# Side-chain edits in a nanobody designed against a Methylophaga AIG2-like protein

The target is the gamma-glutamylcyclotransferase AIG2-like domain-containing protein from Methylophaga.

Target sequence: MTEQNTYLFVYGTLMKDTNHSMAQLLTKHSEFICRASMQGQLYLIDYYPGAILSESKDDIVYGELYKLSNASWVLSQLDDYEECSSSFPEPHEYQRQLITIQTHAADFSLTLAWAYLYQYPLNNKPRIKNGQFEVRYTDTK

Starting nanobody (VHH), numbered sequentially along the chain: QLQLVESGGGLVQAGGSMRLSCAASRNDTPYKMGWHRQAPGKQRELVAKIHSDYPLYADSVKGRFTISRDNTKNTVYLQMNSLKVEDTAVYYCAARDPVNYERYWGQGTQVTVSS

Predicted starting complex, target first:
């Protein structure tokens, strides 16, 4: 049942308004539902984010909720890109997990969604205390 | 576009050693870098990768191969020791930008291990 869940929570570079190939794949195969959050802590890993779950209700990671129209295929593409599928050696930097998400729609409800949670040590990684990742644009043309 | 230039391949006897190098044409971001290989008639497979000083290896090469990175040159190396005939393949350098989800491949370098 949980493996058939079609919701995805994103808190990093896959969010709406980023302009790269995987964000475009998500746009083509999903519907943006609303802004949302998870109970967790957000860290900066070099120049990209990693989130972990937290027991503290004061710890919030903000992001976006999507409904996938082709969930098995989309999730397989993301797993392969993140190198967390079974064909890659462990430990994986991210693990896809089904987690509780608070929607920031008018009903302010809870739902279950897939998210990629960070698994490597965080000892020397700065915390993004406001829980919001800001994507930096770099012109590489 | 990022371009990856591999060097160091060639012919080596079984039991021997070889070092591959891969230089990225840009040093504007700390790419996630690694090595893959493709033997004749087989699919391309991960050999080793390194990110944030965190190396990972395929089981078939653990203890024999070492990946390393020169942080000042955006260059990655693969030191291959105790080479076996089964290590014969085209070795490809790969780089990923985890922000924009771009993946880049080198042209490949042939490694041939003779008995």
């Amino acid at each position: 049942m949980t493996e058939q869940n079609t919701y995805l929570f994103v808190y990093g570079t896959l969010m709406k308004d980023t302009n790269h190939s995987m964000a475009q794949l998500l746009t083509k195969h999903s519907e943006f539902i609303c802004r949302a959050s998870m109970q967790g802590q957000l860290y900066l890993i070099d120049y990209y984010p990693g989130a972990i779950l937290s027991e503290s209700k004061d710890d919030i990671v903000y992001g976006e909720l999507y409904k996938l129209s082709n969930a098995s295929w989309v999730l397989s593409q993301l797993d392969d890109y993140e190198e967390c599928s079974s064909s890659f050696p462990e430990p994986h930097e991210y693990q896809r997990q089904l987690i509780t998400i608070q929607t920031h729609a008018a009903d302010f409800s809870l739902t279950l969604a897939w998210a990629y949670l960070y698994q490597y040590p965080l000892n020397n990684k700065p915390r993004i205390k406001n829980g919001q990742f800001e994507v930096r644009y770099t012109d590489t043309k | 576009q990022l371009q990856l230039v591999e060097s160091g391949g060639g012919l080596v006897q079984a039991g021997g050693s070889m070092r591959l190098s891969c230089a990225a044409s840009r040093n504007d971001t700390p790419y996630k870098m690694g090595w893959h290989r493709q033997a004749p008639g087989k699919q391309r497979e991960l050999v080793a990768k390194i990110h944030s000083d965190y190396p990972l290896y395929a089981d078939s090469v653990k203890g024999r191969f070492t990946i390393s990175r020169d942080n000042t040159k955006n260059t990655v190396y693969l030191q291959m020791n105790s080479l076996k005939v089964e290590d014969t393949a085209v070795y490809y350098c790969a780089a990923r930008d985890p922000v924009n989800y771009e993946r880049y491949w080198g042209q490949g370098t042939q490694v041939t291990v003779s008995s």

All structures and binding outcomes described here are computed predictions, not measurements.

## P98A

Replacing proline with alanine in the binder's CDR3, P98A, gives a predicted gain over the start. Proline lies against target Y47 and Y48, whereas alanine touches only Y47. The pose shifts, bringing binder Y31 against both tyrosines while binder P30, Y54 and R96 give up some packing. The smaller, more flexible residue may let the loops settle better around these rings. This becomes the working design.

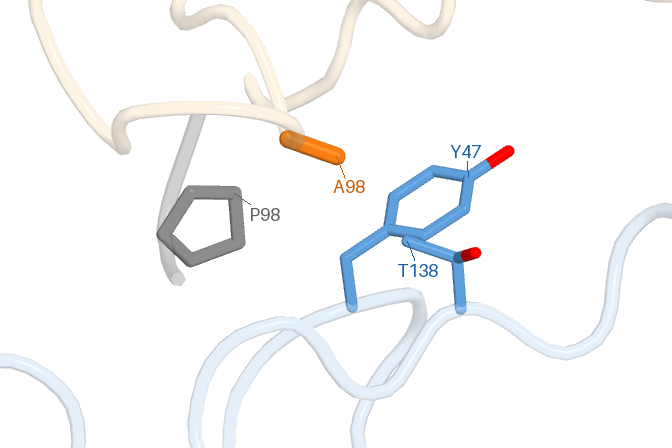
P98A near target Y47 and T138, with the old binder laid onto the new pose, the old side chain gray, the new one orange and target residues blue. In every panel, a dashed line is a polar contact in that particular model; the discussion ignores those that don't recur across predictions.

## H51V

The design with H51V, in CDR2, ranks better. Valine gives up histidine's hydrogen bond to target E93 but still rests against E93 and Y120. Binder K49 also gains packing with target E83, and binder Y54 returns to target Y120. A compact fit seems to matter more here than the hydrogen bond. H51V joins P98A in the working design.

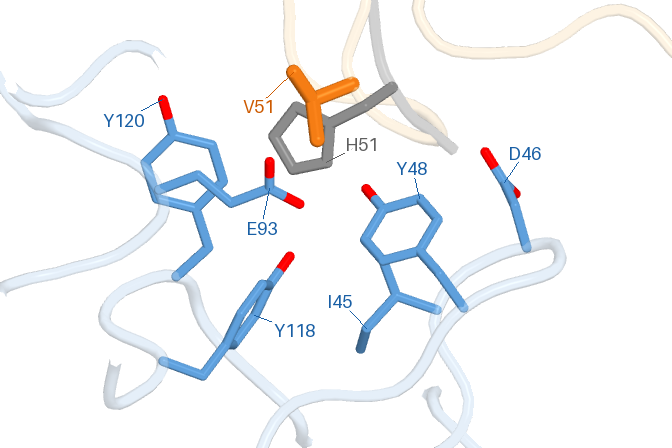
H51V among target Y48, E93, Y118 and Y120.

## Y54V + N100E

Combining Y54V in CDR2 with N100E in CDR3 brings a predicted loss. Valine cannot maintain the tyrosine's contacts with target Y120 and P121, and binder D53 loses its salt bridge to target K125. Position 100 only grazes target H20 with either side chain. The missing ring is a plausible cause, but the added charge may contribute, and neither edit is kept.

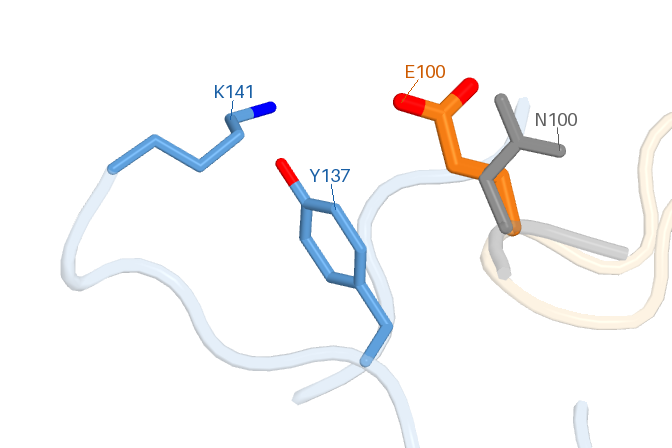
N100E with target Y137 and K141.

## A98K

With A98K in CDR3, the design ranks worse. Lysine touches target Y47 as alanine does, while target H20 gains a hydrogen bond from the backbone of binder Y101 and loses its packing with binder E102. A long, charged side chain may be awkward to accommodate beside the aromatic ring, so alanine stays.

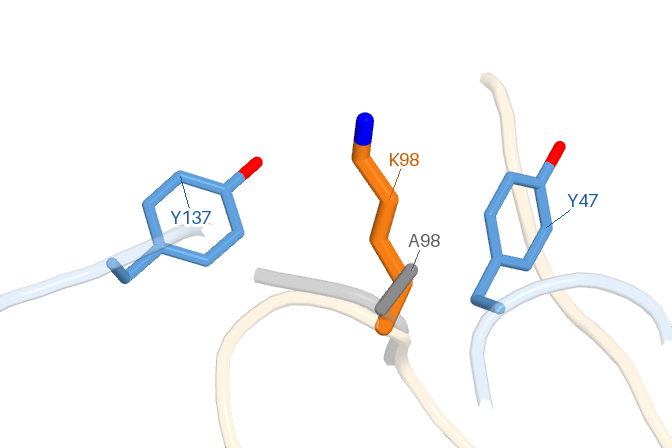
A98K beside target Y47 and Y137.

## K32W

K32W, in CDR1, produces a large predicted loss. Lysine lies along target Y48 and forms a salt bridge with E93; tryptophan instead touches and hydrogen-bonds to target E83. The pose shifts, and binder Y31 leaves target Y47. Lost charge and added bulk probably both count against the edit, which is set aside.

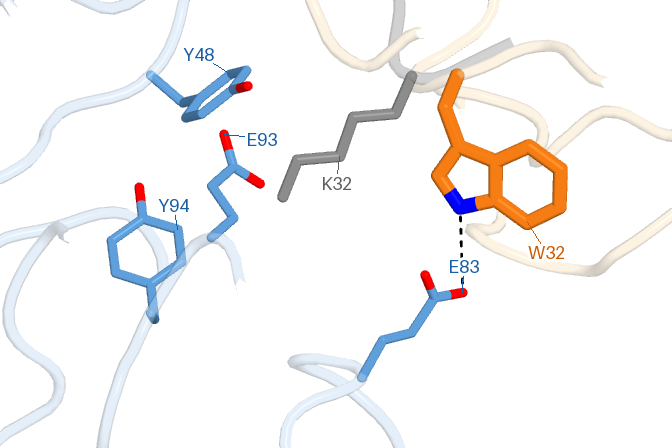
K32W with target Y48, E83, E93 and Y94.

## S52Y + A98F

The design carrying S52Y in CDR2 and A98F in CDR3 ranks far worse. Binder Y52 keeps a hydrogen bond to target K125 and leans on D46 and K125, but loses the backbone hydrogen bond to D46. Binder F98 reaches target Y48 as well as Y47, while in the shifted pose binder Y31 loses both. Either large ring could be displacing the binder, and neither is retained.

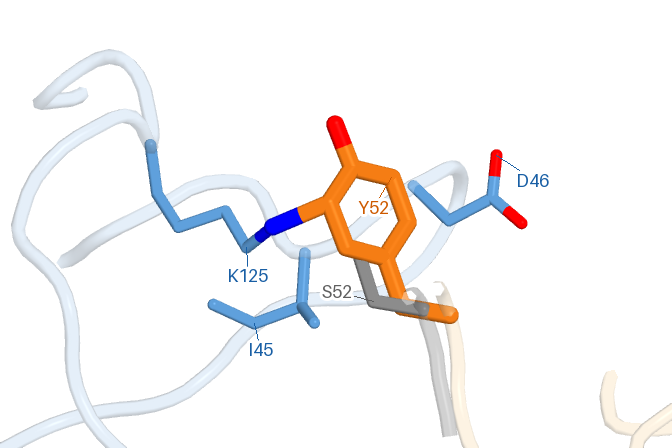
S52Y near target I45, D46 and K125.

## S52A

S52A in CDR2 leaves the ranking essentially unchanged. Serine hydrogen-bonds to target D46 through its backbone and to target K125 through its hydroxyl, whereas alanine makes a backbone hydrogen bond to K125. The hydroxyl thus appears dispensable when the residue stays small. The working design keeps serine.

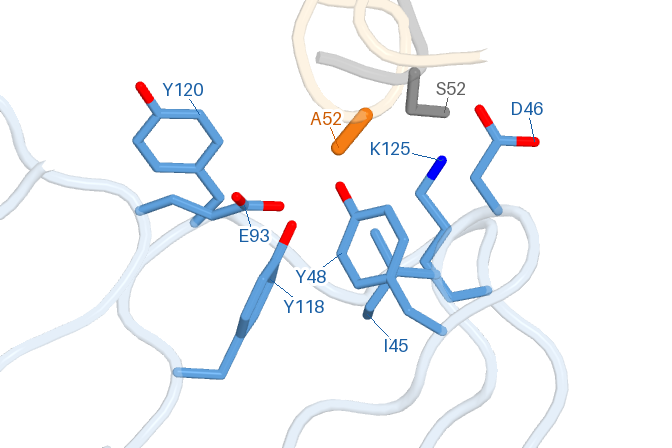
S52A with target residues including I45, D46 and K125.

## E102N

A predicted loss follows E102N in CDR3. Asparagine preserves the contact with target H20 and the hydrogen bonds to the backbone and side chain of S21, but no longer fits closely against that serine. Farther away, binder D53 loses its salt bridge and binder Y54 leaves target P121. Glutamate, which is retained, may suit this site through its extra reach or its strength as a hydrogen-bond acceptor.

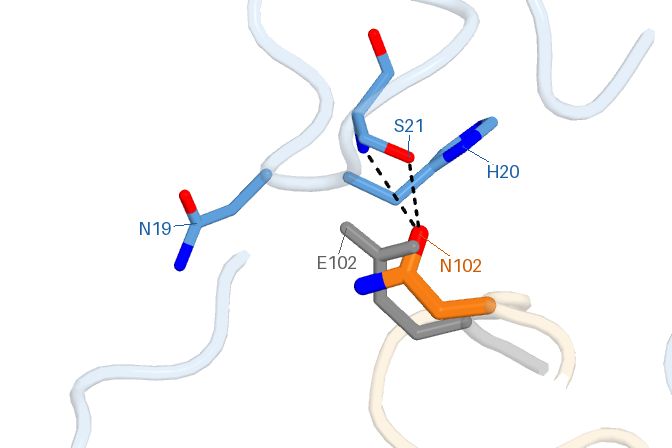
E102N beside target N19, H20 and S21.

## K32M

The CDR1 edit K32M ranks far worse than the working design. No reliable binding pose emerges, so methionine's contacts cannot be described. Methionine resembles lysine in length but is neutral, which suggests that the salt bridge to target E93 matters more than a hydrocarbon chain beside target Y48. Lysine stays.

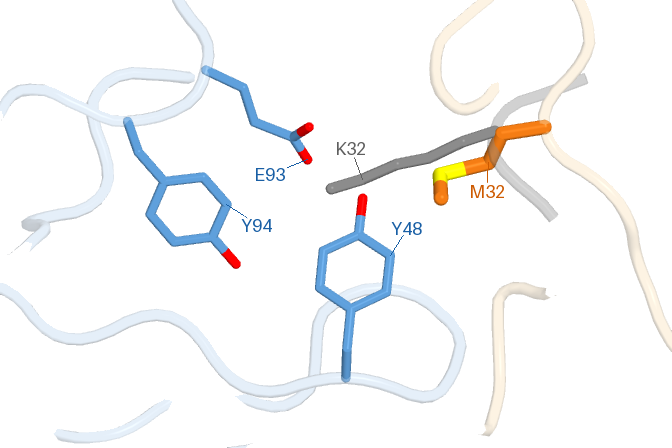
K32M with target Y48, E93 and Y94.

## T29I

T29I, also in CDR1, yields neither a predicted gain nor a loss. Both branched side chains rest against target Y47, suggesting that this contact needs no hydroxyl. Binder K49 loses its packing with target E83 and binder D53 its salt bridge to target K125, without evident cost, so those changes are weak explanations for losses in other designs. Threonine remains.

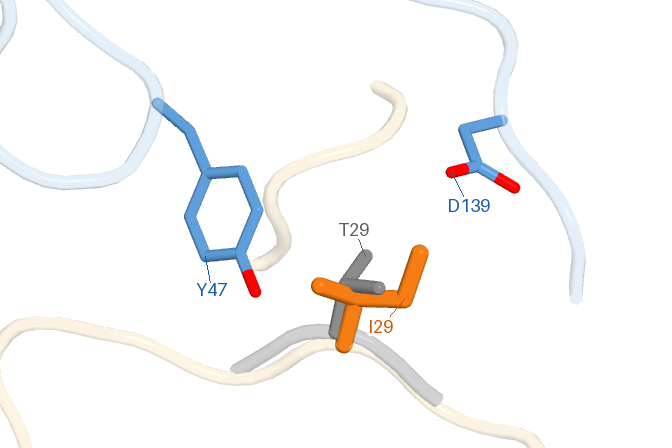
T29I near target Y47 and D139.

## V51P + Y54K

Together, the CDR2 edits V51P and Y54K give a predicted loss. Valine contacts target E93 and Y120, and tyrosine contacts target Y120 and P121, but neither replacement engages the target consistently. Proline may distort the backbone, and lysine lacks a flat face to lay against rings. Their effects cannot be separated, and both are dropped.

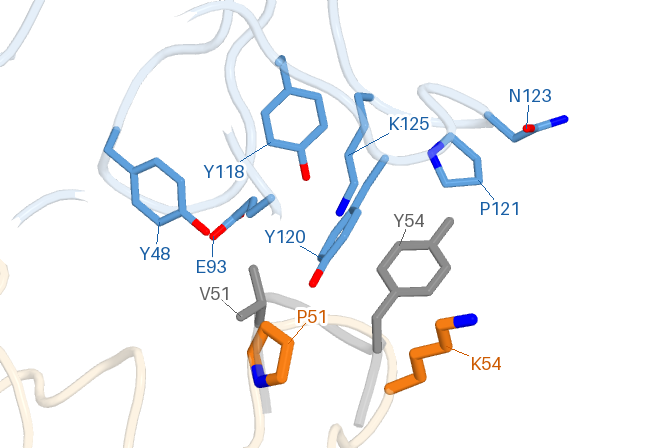
V51P + Y54K with target residues including E93, Y120, P121 and K125.

## V51L

Lengthening the CDR2 valine with V51L causes a large predicted loss. Leucine meets the same target residues, E93 and Y120. Elsewhere, binder Y101 gains a backbone hydrogen bond to target Y81, and binder E102 slips from target H20. These contacts do not explain so large an effect. Since histidine also ranks below valine, space here may be limited, and valine is kept.

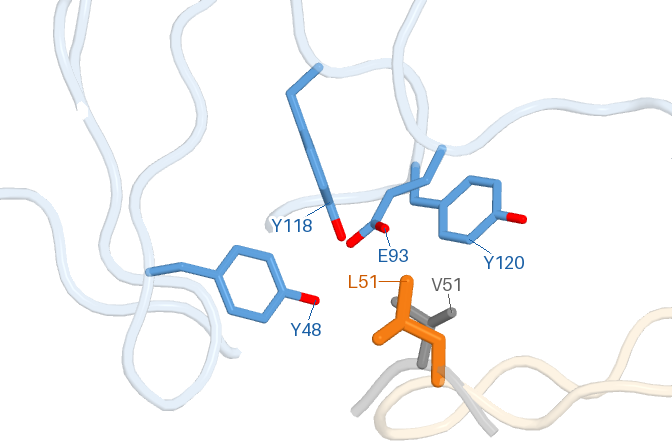
V51L among target Y48, E93, Y118 and Y120.

## Y31L

The design with Y31L in CDR1 ranks worse. Tyrosine nestles against target Y47 and Y48, while leucine finds no lasting contact, and binder R96 also loses a hydrogen bond to target Y81. Hydrophobicity alone seems insufficient: the target's paired tyrosines probably favor the reach and broad face of another ring. The edit is not adopted.

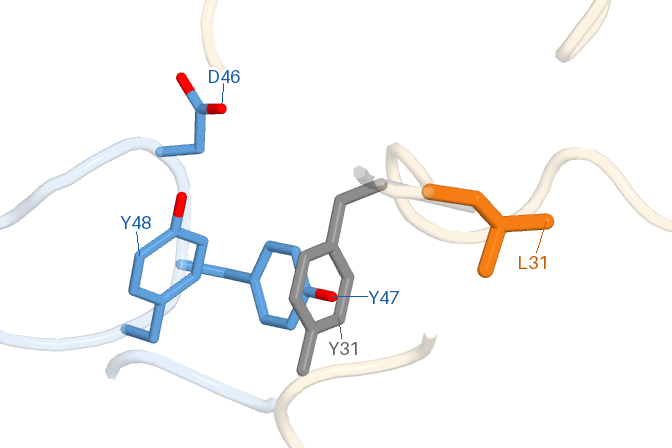
Y31L beside target D46, Y47 and Y48.

## R96Y

R96Y in CDR3 results in a predicted loss. Arginine lies against target Y81, hydrogen-bonds to its backbone and side chain, and forms a salt bridge with target E83. Tyrosine instead touches and hydrogen-bonds to E83, with a backbone hydrogen bond to target Y47. The pose shifts, and new contacts elsewhere apparently fail to replace arginine's charged network. The working design is unchanged.

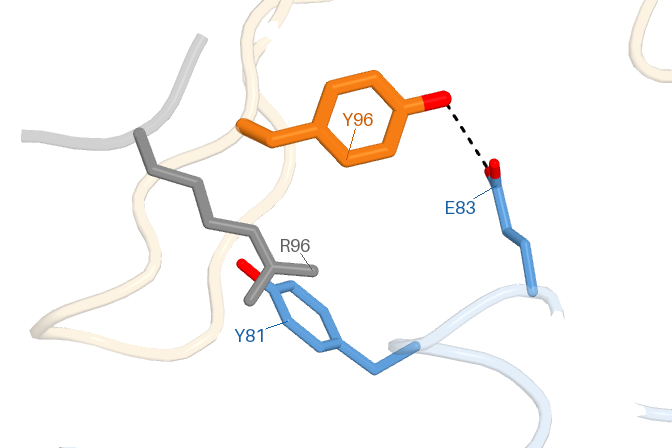
R96Y with target Y81 and E83.

## Y57V + R103K

Pairing Y57V in CDR2 with R103K in CDR3 brings a predicted gain. Locally, little changes: valine only brushes target P89, as tyrosine does, and lysine preserves arginine's salt bridge to target E83. Elsewhere, binder Y31 gains contact with target D46, and binder D53 hydrogen-bonds to target N124. A subtle reseating may explain the gain, but neither edit can be credited alone. Both enter the working design.

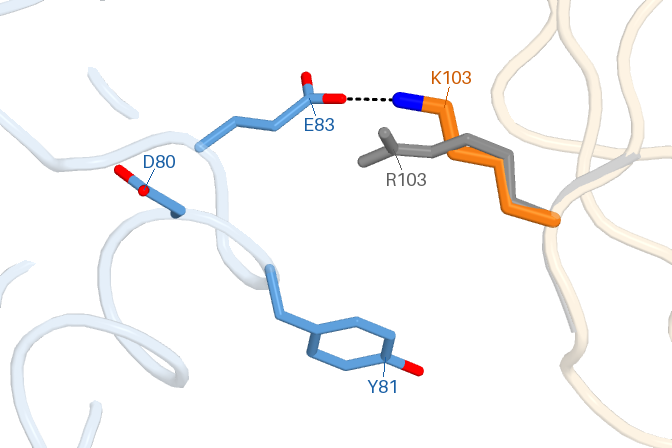
R103K near target D80, Y81 and E83.

## K32H

Against the updated working design, K32H in CDR1 ranks worse. Histidine replaces the salt bridge to target E93 with a hydrogen bond and loses contact with target Y48. Binder D53 also loses its links to target N124 and K125. Shorter and mostly neutral, histidine seems to reproduce only part of lysine's role, and it is not carried forward.

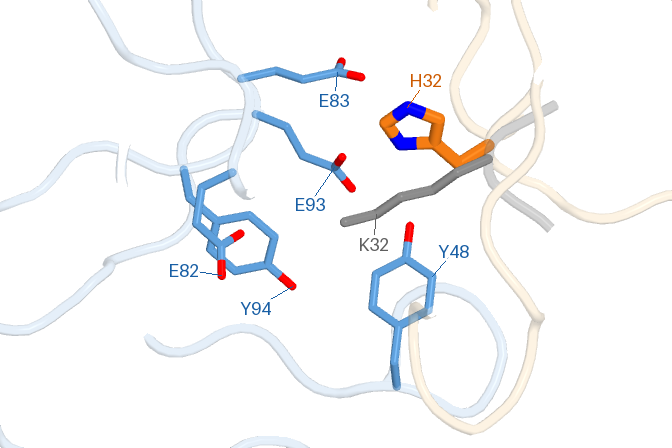
K32H with target Y48, E82, E83, E93 and Y94.

## Y101Q

Y101Q in CDR3 leads to a large predicted loss. Tyrosine sits against target T13 and H20, whereas glutamine contacts target Y81 instead. The neighboring binder E102 also loses its packing with H20. The ring probably fills this site and steadies the loop in a way that a flexible amide cannot, so tyrosine is retained.

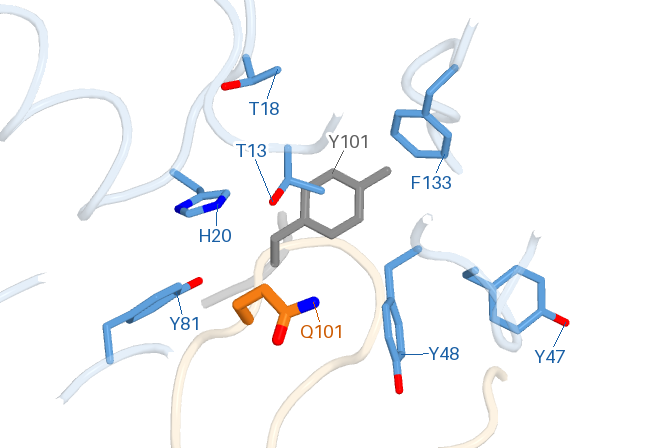
Y101Q among target residues including T13, H20, Y81 and F133.

## P98A + H51V + Y57V + R103K

The best design overall combines P98A + H51V + Y57V + R103K. It ranks far better than the start, and its interface is predicted with confidence.

Final sequence: QLQLVESGGGLVQAGGSMRLSCAASRNDTPYKMGWHRQAPGKQRELVAKIVSDYPLVADSVKGRFTISRDNTKNTVYLQMNSLKVEDTAVYYCAARDAVNYEKYWGQGTQVTVSS

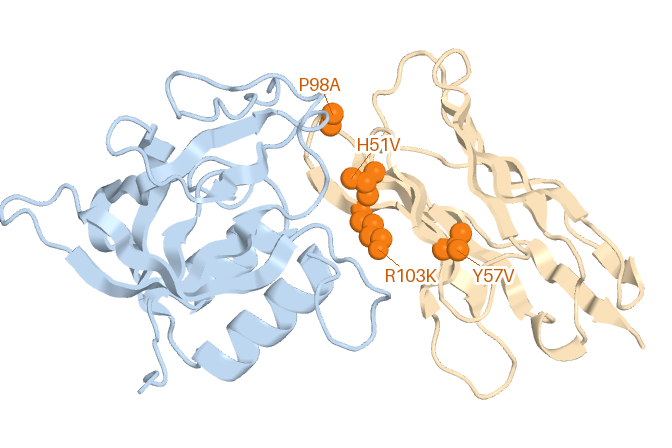
The whole final complex, with the target pale blue, the binder pale orange and side chains that differ from the start as orange spheres.

The predictions favor a binder that answers the target's glutamates with positive charge. The clearest case is binder K32, paired with target E93, where tryptophan, methionine and histidine all rank worse. Binder K49 and K103 form salt bridges with target E83, while binder R96 hydrogen-bonds to target Y81 and outranks tyrosine.

They also favor aromatic side chains against the target's rings: binder Y31 on target Y47 and Y48, and binder Y101 on target H20 and T13. Binder Y54, on target Y120 and P121, probably belongs with them, although it is only changed alongside other edits. At binder position 102, facing target H20 and S21, glutamate is preferred to asparagine.

Between these anchors, compact binder residues fare best: valine at 51, alanine at 98, and serine or alanine at 52. Position 29 accepts threonine or isoleucine. The changes to avoid, according to the predictions, are neutralizing position 32, removing the rings at 31 and 101, and putting longer side chains at 51 or 98, even when they keep the same contacts.